Design review of an antibody Fv against a bacterial glutaredoxin

The site on this bacterial glutaredoxin posed a problem of mixed chemistry. Nonpolar side chains lay beside acidic ones, a polar helix end and a short loop, so a binder had to cover hydrophobic surface without leaving nearby charges and hydrogen-bonding groups unsatisfied.

Target sequence: MKAIKVYTKDYCPYCTRAKALLSARNLSFEEINIEGDEAFTQKLFSQTGFRTVPQIFIGEDCVGGYTELASLDQEGKLLPMVSGD

Starting Fv: VH: QVQLLESGGGLVQPGGSLRLSCAASGFTFSNSYLSWVRQAPGKGLEWVSGILVNPGSTYYADSVKGRFTISRDNSKNTLYLQMNSLRAEDTAVYYCARGRVTLEITATADYWGQGTLVTVSS VL: QSVLTQPPSASGTPGQRVTISCSGSSSNFGKLLVSWYQQLPGTAPKLLIYKNDKRPSGVPDRFSGSKSGTSASLAISGLQSEDEADYYCSASADDDNKAVFGGGTKLTVL

Backbone model:
Amino acid sequence: MKAIKVYTKDYCPYCTRAKALLSARNLSFEEINIEGDEAFTQKLFSQTGFRTVPQIFIGEDCVGGYTELASLDQEGKLLPMVSGD
Amino acid sequence: QVQLLESGGGLVQPGGSLRLSCAASGFTFSNSYLSWVRQAPGKGLEWVSGILVNPGSTYYADSVKGRFTISRDNSKNTLYLQMNSLRAEDTAVYYCARGRVTLEITATADYWGQGTLVTVSS
Amino acid sequence: QSVLTQPPSASGTPGQRVTISCSGSSSNFGKLLVSWYQQLPGTAPKLLIYKNDKRPSGVPDRFSGSKSGTSASLAISGLQSEDEADYYCSASADDDNKAVFGGGTKLTVL
């Protein structure tokens, strides 16, 4: 099972929805709140190309934000990706 | 079963234009780093261009800057390379490649297409 | 402005261990992550090693990578005739999302 990381900020409804989706699938994750860390925020945004939170990583790979996570789940691809299938 | 299928290569005269396409399947296209790498006949690999998930985040080798434009259409899972002002030295097999989107500094292409030949000759 | 230098050729006999070097020209090379690719005749390149020493799934463990200082190495143990190919190293250039390739090494299995 690959580790899941969710990068978040304060007062972030899509962050809440992403965490709820992962919990509903019984997937453990590490939440990393980046509020106030401008240097890391700049690195995260430049390396992934996404400009908002949440940003969700399965293993080392960024899968995007809530919209991308929800699409993976709706297509039945989320659980296989986490298991490495 | 990641697949990358290049097309659009062919014979073109110097100064001409050509648009390459790379049709992708078997992975989430919209959040992948994508690139073009070329290989002139009998020569080594040369990185040409790359694009992040944000269409405005594009990168070019100095040898093609101003002449080539990389773009992507996430709704069609397709990567493009518009090549203008073509020169004889642009003759090569052009490969489409997928890179990982990670937090570490890396220039890794984990999947490659089979390539499409571009010949720039009179 | 990185340049990656590889020997143009290498050779070995079946069962031997061979190494292929990749030298960086920039002071930043020690911080870069090196990838290695195999290109069999008439085929597209294939990733062998990433992040200096990691193998993707499906790559045999007789392929290994290492990096020290300004140099990286690909090692092939138990050399086989099907290992005859061109081998390229790669790393970041001036930007996280730009790449540079070494000139390539033609490996001959005698």

All structures and outcomes here were computed, and none was confirmed by experiment. Binder residues are marked VH or VL and numbered sequentially along each chain. The starting Fv served as the first lead.

1. Given VH R100K/VL N97D, the model expected greatly diminished binding. VH Arg100 had formed salt bridges with target Glu60 and Asp61, while VL Asn97 only grazed target Ser46. The mutant could not be placed reliably. Lysine keeps the charge but may not span both carboxylates as arginine can, although the added VL charge could also have been responsible.

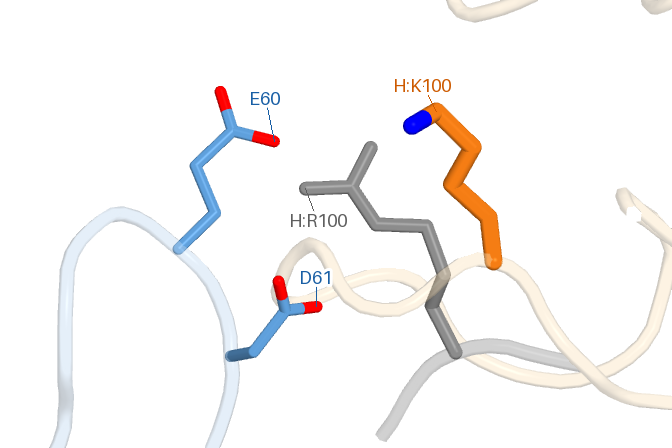
VH R100K overlaid on the lead's pose near target Glu60 and Asp61, with the old side chain gray, the new one orange and target residues blue. Only one of the repeated predictions is pictured each time, with dashes for its possible hydrogen bonds; only those that persist from model to model count as bonds in the text.

2. If the binder underwent VH L52I/T108P, the complex was predicted to form less readily. VH Leu52 had lightly brushed target Ser46 to Gly49, and VH Thr108 had no consistent contact. No dependable pose emerged, and such sparse contacts explained little. Branching near the backbone or a rigid proline may have altered the loops.

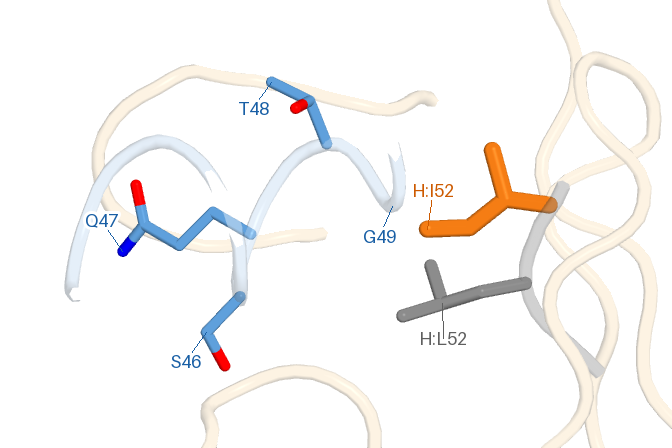
VH L52I beside target Ser46, Gln47, Thr48 and Gly49.

3. According to the prediction, VH R100S/L103Q made the binder far worse at holding the target. VH Leu103, in CDR-H3, had rested against a hydrophobic patch of target Tyr7, Phe40, Leu44 and Phe57. Glutamine offered that patch a polar amide, and serine could not replace the salt bridges of VH Arg100. The new pose was uncertain, and either change might have sufficed.

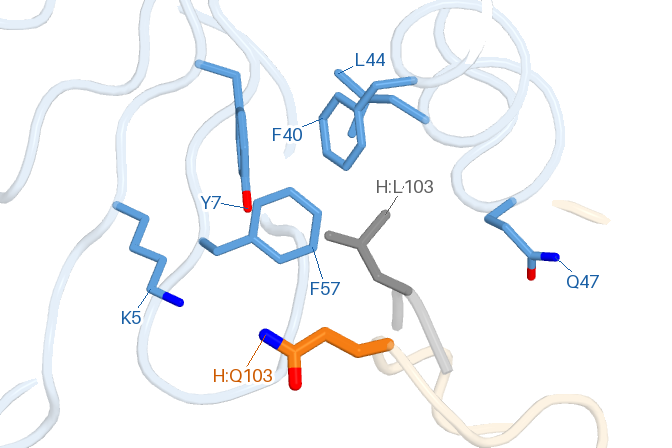
VH L103Q overlaid on the lead's pose near target Tyr7, Phe40, Leu44 and Phe57.

4. With VH L52F/VL S92Q, the complex was predicted to be more stable, and this mutant became the current lead. VH Phe52 lay against target Gln47, Thr48 and Gly49, which leucine had only skimmed, plausibly because a flat ring suits the exposed backbone around a glycine. VL Gln92 just reached target Gln47, where serine had made no lasting contact. Elsewhere, VH Asn54 met target Phe50, and hydrogen bonds joined the VH Glu104 backbone to target Gln47 and VL Asn97 to the target Ser46 backbone. VH Asn31 lost its hydrogen bond to target Val63, and VH Val53 left target Gly49. Neither mutation could be credited alone.

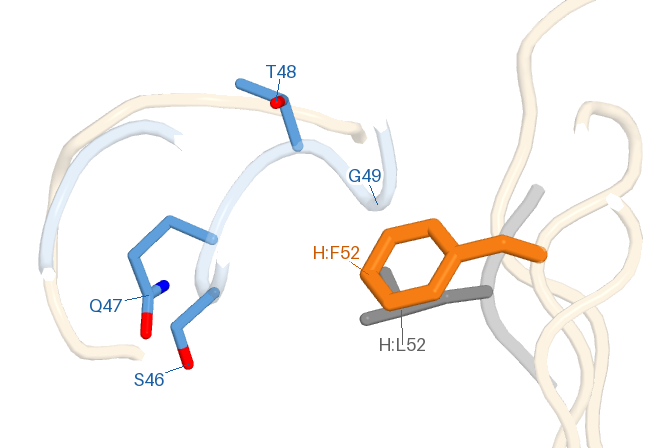
VH L52F beside target Ser46, Gln47, Thr48 and Gly49.

5. Given VH N31I/L103F, the model expected much weaker binding than for the current lead. VH Asn31 had contacted target Val63, and VH Leu103 target Tyr7, Leu44 and Phe57. Although both replacements were hydrophobic, the mutant found no convincing placement. The patch may have lacked room for a ring, or isoleucine may have fitted poorly.

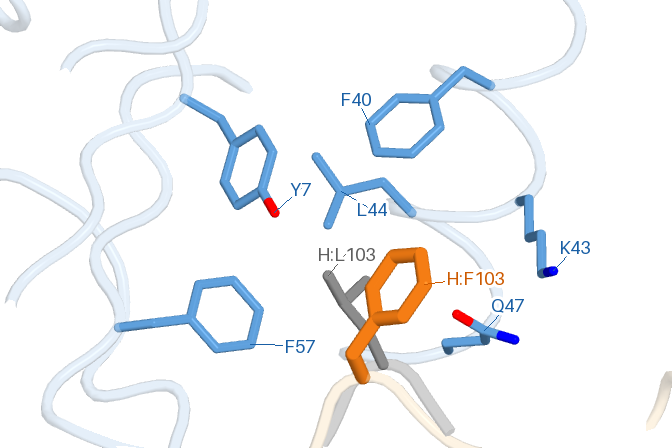
VH L103F among target Tyr7, Phe40, Leu44 and Phe57.

6. If the binder underwent VH L103P/E104R, the complex was expected to form far less readily. VH Glu104 had sat near the like charge of target Glu60, so arginine looked complementary, yet the pose became unreliable. Proline shortens the side chain at VH 103 and constrains the backbone, which could have spoiled both the hydrophobic packing and the neighboring hydrogen bond to target Gln47.

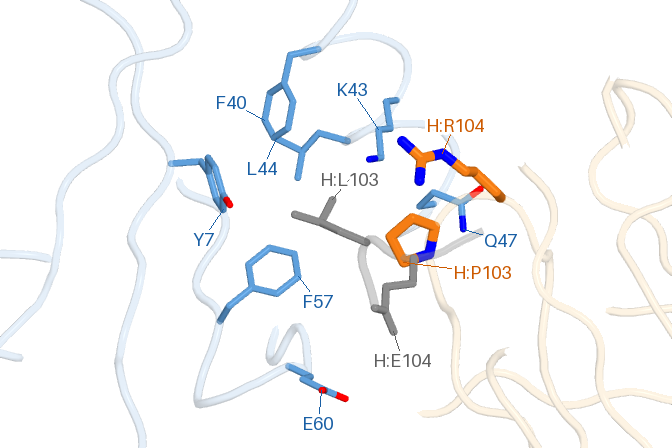
VH L103P/E104R overlaid on the lead's pose near target Leu44, Gln47, Phe57 and Glu60.

7. According to the prediction, VH F52T/VL N97Q left the binder much less able to hold the target. Threonine lacks the broad face that VH Phe52 had laid on target Gln47 to Gly49. Glutamine keeps the amide of VL Asn97 but may have carried it past the target Ser46 backbone. Without a trustworthy pose, both explanations remained inferences.

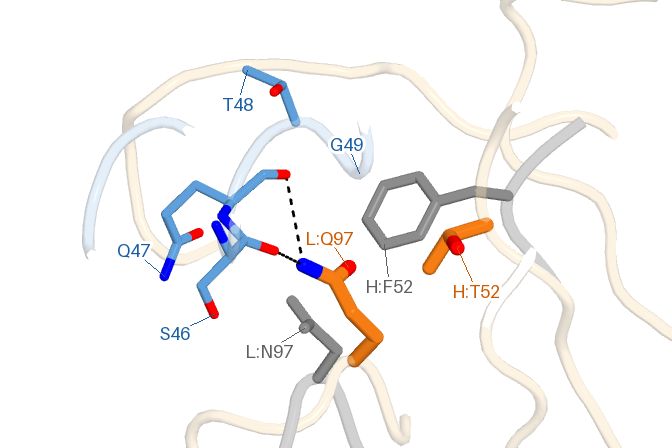
VH F52T/VL N97Q beside target Ser46 to Gly49.

8. Assuming the binder acquired VH F52Y/N54D, the modelled complex was far less stable. VH Asn54 had touched target Phe50 and hydrogen-bonded to target Glu68, which would be expected to repel an aspartate. Tyrosine added a hydroxyl that may have been hard to accommodate near target Gln47 to Gly49. The mutant's own contacts could not be established.

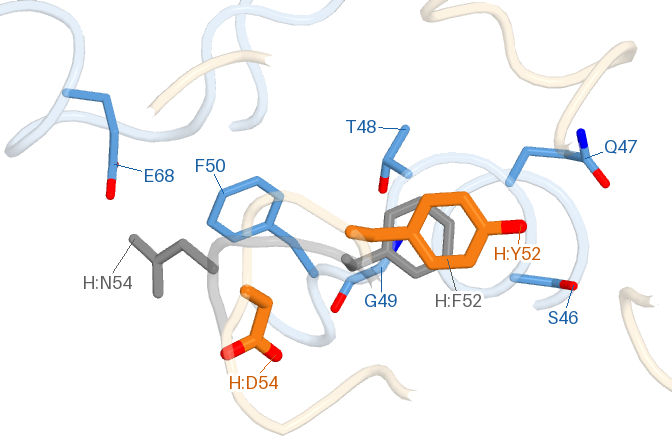
VH F52Y/N54D overlaid on the lead's pose near target Gln47, Gly49, Phe50 and Glu68.

9. Given VH N31S/N54D, the model expected diminished binding. VH Asp54 gave up target Phe50 and Glu68 for glancing contact with target Gly49 and Arg51, consistent with repulsion between the acids. VH Ser31 leaned on target Phe50, whereas asparagine had met target Val63. VH Thr106 gained packing against target Gln47, but the VH Glu104 backbone lost its bond there. Both mutants carrying VH N54D had fared poorly, casting suspicion on it without isolating it.

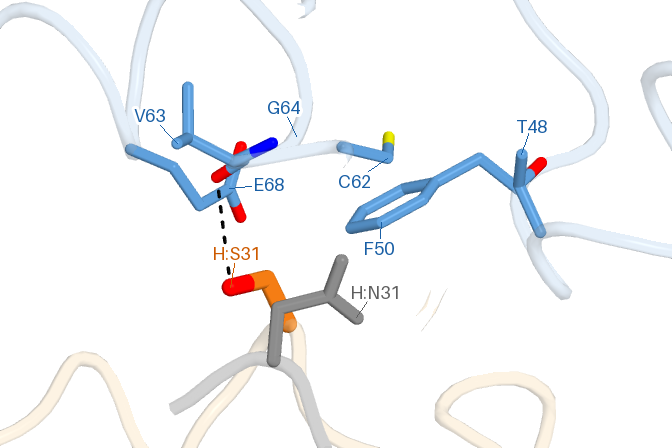
VH N31S near target Phe50, Cys62, Val63 and Glu68.

10. If the binder underwent VH S57D/VL Q92A, the complex was predicted to form much less readily. VH Ser57 had made only marginal contact with target Gly49, as had VL Gln92 with target Gln47, and the mutant had no well-defined pose. Those contacts did not explain so large a loss.

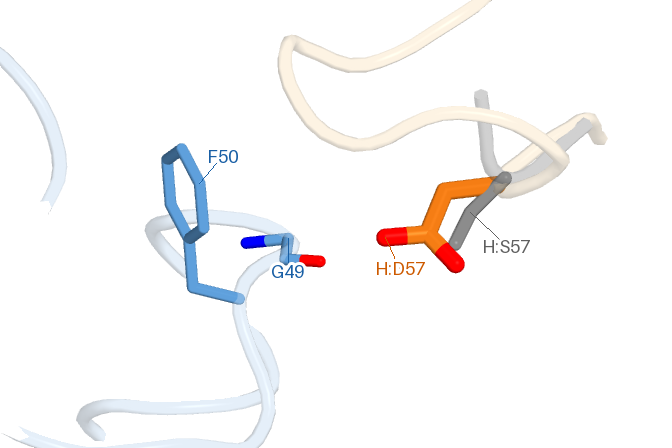
VH S57D overlaid on the lead's pose near target Gly49 and Phe50.

11. According to the prediction, VH F52L/L103K made the binder far worse at holding the target. The first mutation removed the ring that had covered target Gln47 to Gly49, and the second put a charge where leucine had met target Tyr7, Leu44 and Phe57. No reliable pose resulted, but stripping water from lysine against that patch would probably be costly.

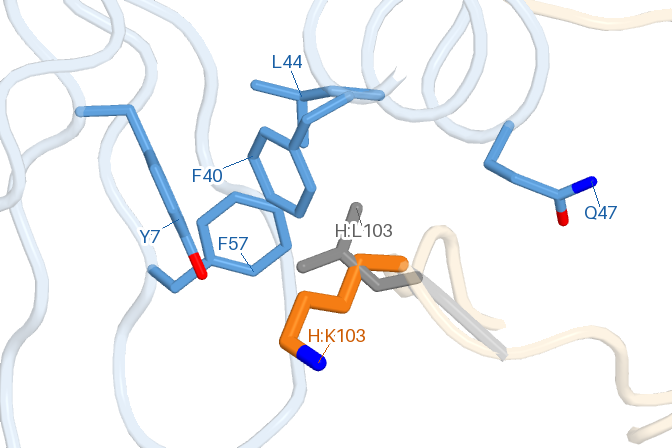
VH L103K among target Tyr7, Phe40, Leu44 and Phe57.

12. Assuming the binder acquired VH T102Q/VL K51P, the computed complex was far less stable. Both original residues had engaged target Glu60, VH Thr102 by packing and VL Lys51 through a salt bridge. Proline removed the positive charge, and the longer glutamine may have fitted badly, though the mutant's placement was too uncertain to tell.

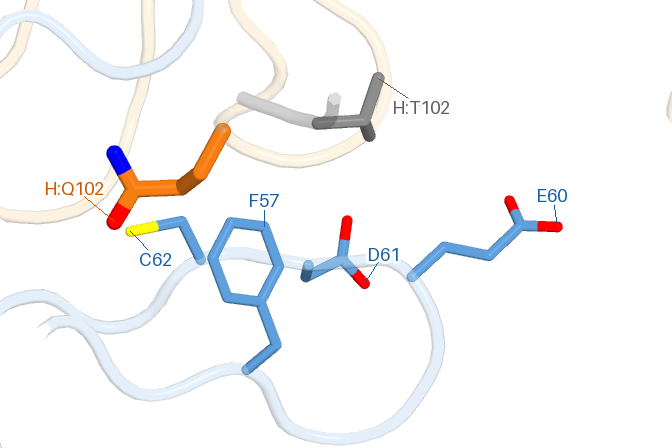
VH T102Q overlaid on the lead's pose near target Phe57, Glu60, Asp61 and Cys62.

13. Given VH E104D/I105G, the model expected sharply diminished binding. The VH Glu104 backbone had bonded to target Gln47, which VH Ile105 only brushed. Aspartate retained the charge that had sat unfavorably near target Glu60, while glycine may have made CDR-H3 too flexible. The model settled on no clear arrangement.

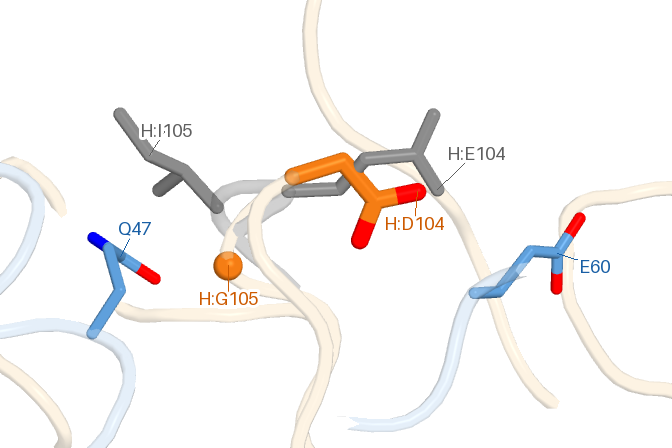
VH E104D/I105G near target Gln47 and Glu60.

14. If the binder underwent VH V101G/E104L, the complex was expected to form far less readily. VH Val101 had nestled against target Thr48 and Cys62 and bonded to the latter backbone to backbone. Glycine removes that side chain and could loosen the backbone pairing. Any benefit from removing the acid near target Glu60 went unseen, and the pose was unresolved.

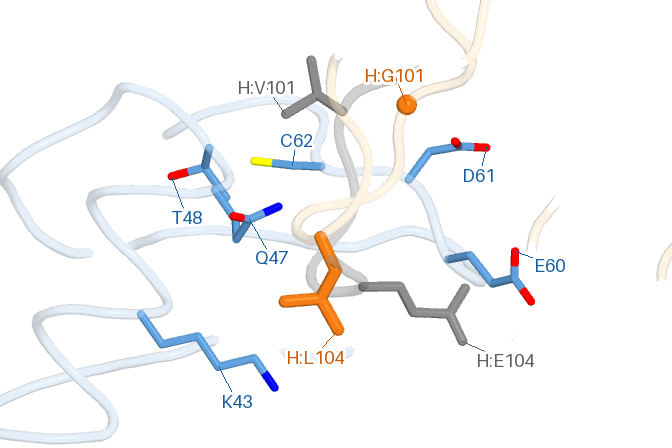
VH V101G/E104L overlaid on the lead's pose near target Gln47, Thr48, Glu60 and Cys62.

15. According to the prediction, VH L103N/VL N97Y greatly weakened the binder's hold. Asparagine is close to leucine in size but polar, so it probably suited target Tyr7, Leu44 and Phe57 poorly. Tyrosine replaced the compact amide that had bonded to the target Ser46 backbone. No credible pose was available to show what either did.

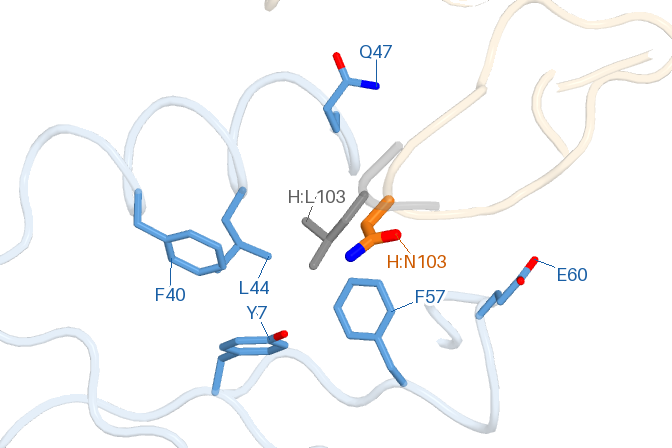
VH L103N overlaid on the lead's pose near target Tyr7, Phe40, Leu44 and Phe57.

16. Assuming the binder acquired VH I105N/VL A93D, the modelled complex was far more stable, and this mutant became the current lead. Where isoleucine had merely grazed target Gln47, VH Asn105 made a backbone hydrogen bond to it, and VH Thr106 gained a bond to that residue's backbone. In exchange, VH Glu104 lost its bond to target Gln47, VH Arg100 its bridge to target Glu60, and VH Leu103 its contact with target Tyr7. CDR-H3 appeared to have reseated on the helix end. VL 93 had no persistent contact before or after, but an indirect contribution could not be excluded.

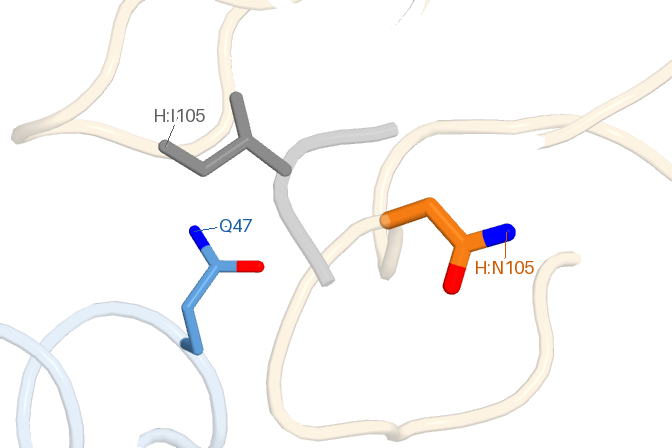
VH I105N beside target Gln47.

17. Given VH F52L/VL Q92E, the model expected binding far below that of the current lead. VH Leu52 kept only target Thr48 from the stretch that phenylalanine had covered, and VL Glu92 lost the hydrogen bond that glutamine by then made to target Gln47. VH Thr106 also lost its bond, and VH Pro55 left target Gly49. New packing of VH Val53 against target Gly49 and Phe50, and a salt bridge from VL Asp94 to target Lys43, evidently did not compensate.

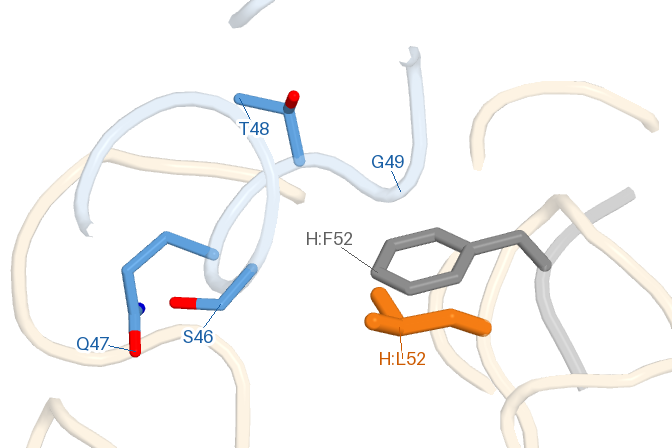
VH F52L beside target Ser46, Gln47, Thr48 and Gly49.

18. If the binder underwent VH T106N/VL L32K, the complex was predicted to form much less readily. VH Asn106 preserved the bond to the target Gln47 backbone, and VL 32 made no regular contact as either residue. VL Asn97 lost its bond to target Ser46, while VH Val53 met target Phe50 and VH Arg100 regained target Glu60. These mixed changes did not account for the size of the drop.

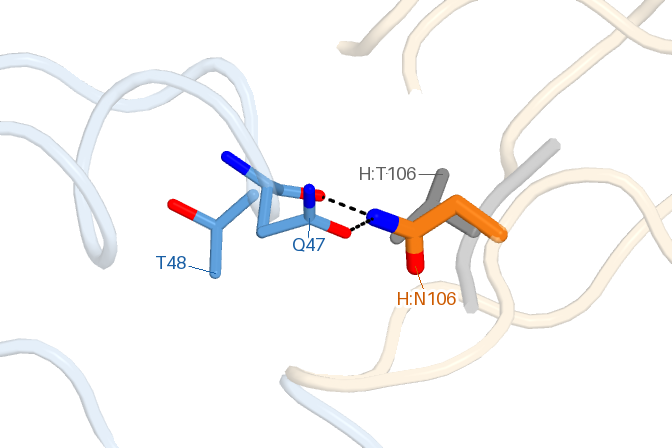
VH T106N beside target Gln47 and Thr48.

The best design overall was mutant 16, which carried VH L52F/I105N and VL S92Q/A93D. Its predicted binding was far better than that of the starting Fv, although confidence in the modelled interface was only moderate.

Final Fv: VH: QVQLLESGGGLVQPGGSLRLSCAASGFTFSNSYLSWVRQAPGKGLEWVSGIFVNPGSTYYADSVKGRFTISRDNSKNTLYLQMNSLRAEDTAVYYCARGRVTLENTATADYWGQGTLVTVSS VL: QSVLTQPPSASGTPGQRVTISCSGSSSNFGKLLVSWYQQLPGTAPKLLIYKNDKRPSGVPDRFSGSKSGTSASLAISGLQSEDEADYYCSAQDDDDNKAVFGGGTKLTVL

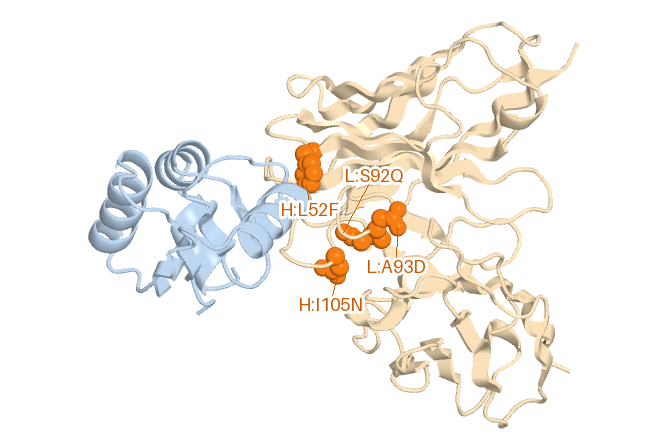
The whole final complex, with the target pale blue, the binder pale orange and the side chains changed from the start shown as orange spheres.

The predictions favored a CDR-H3 with aliphatic side chains at its center: VH Leu103 against target Phe40, Leu44 and Phe57, and VH Val101 against target Thr48 and Cys62. Beside them, positive VH Arg100 and VL Lys51 paired with target Asp61 and Glu60, respectively, and compact VH Thr102 lay against the latter. Around the helix end, they favored phenylalanine at VH 52 over target Gln47 to Gly49, with neutral polar residues hydrogen-bonding to target Gln47 (VH Asn105 through its backbone, VH Thr106 and VL Gln92) and target Ser46 (VL Asn97). VH Asn31 and Pro55 covered target Phe50, and VH Asn54 offered a neutral amide to target Glu68.

Because every mutant changed two residues, the preferences at single positions remained inferences. With that limit, the predictions favored avoiding polar, charged, aromatic or proline replacements at VH 103, smaller side chains at VH 52, acids at VH 54 and VL 92, glycine or proline substitutions in CDR-H3, and loss of the positive charges facing the target's acids.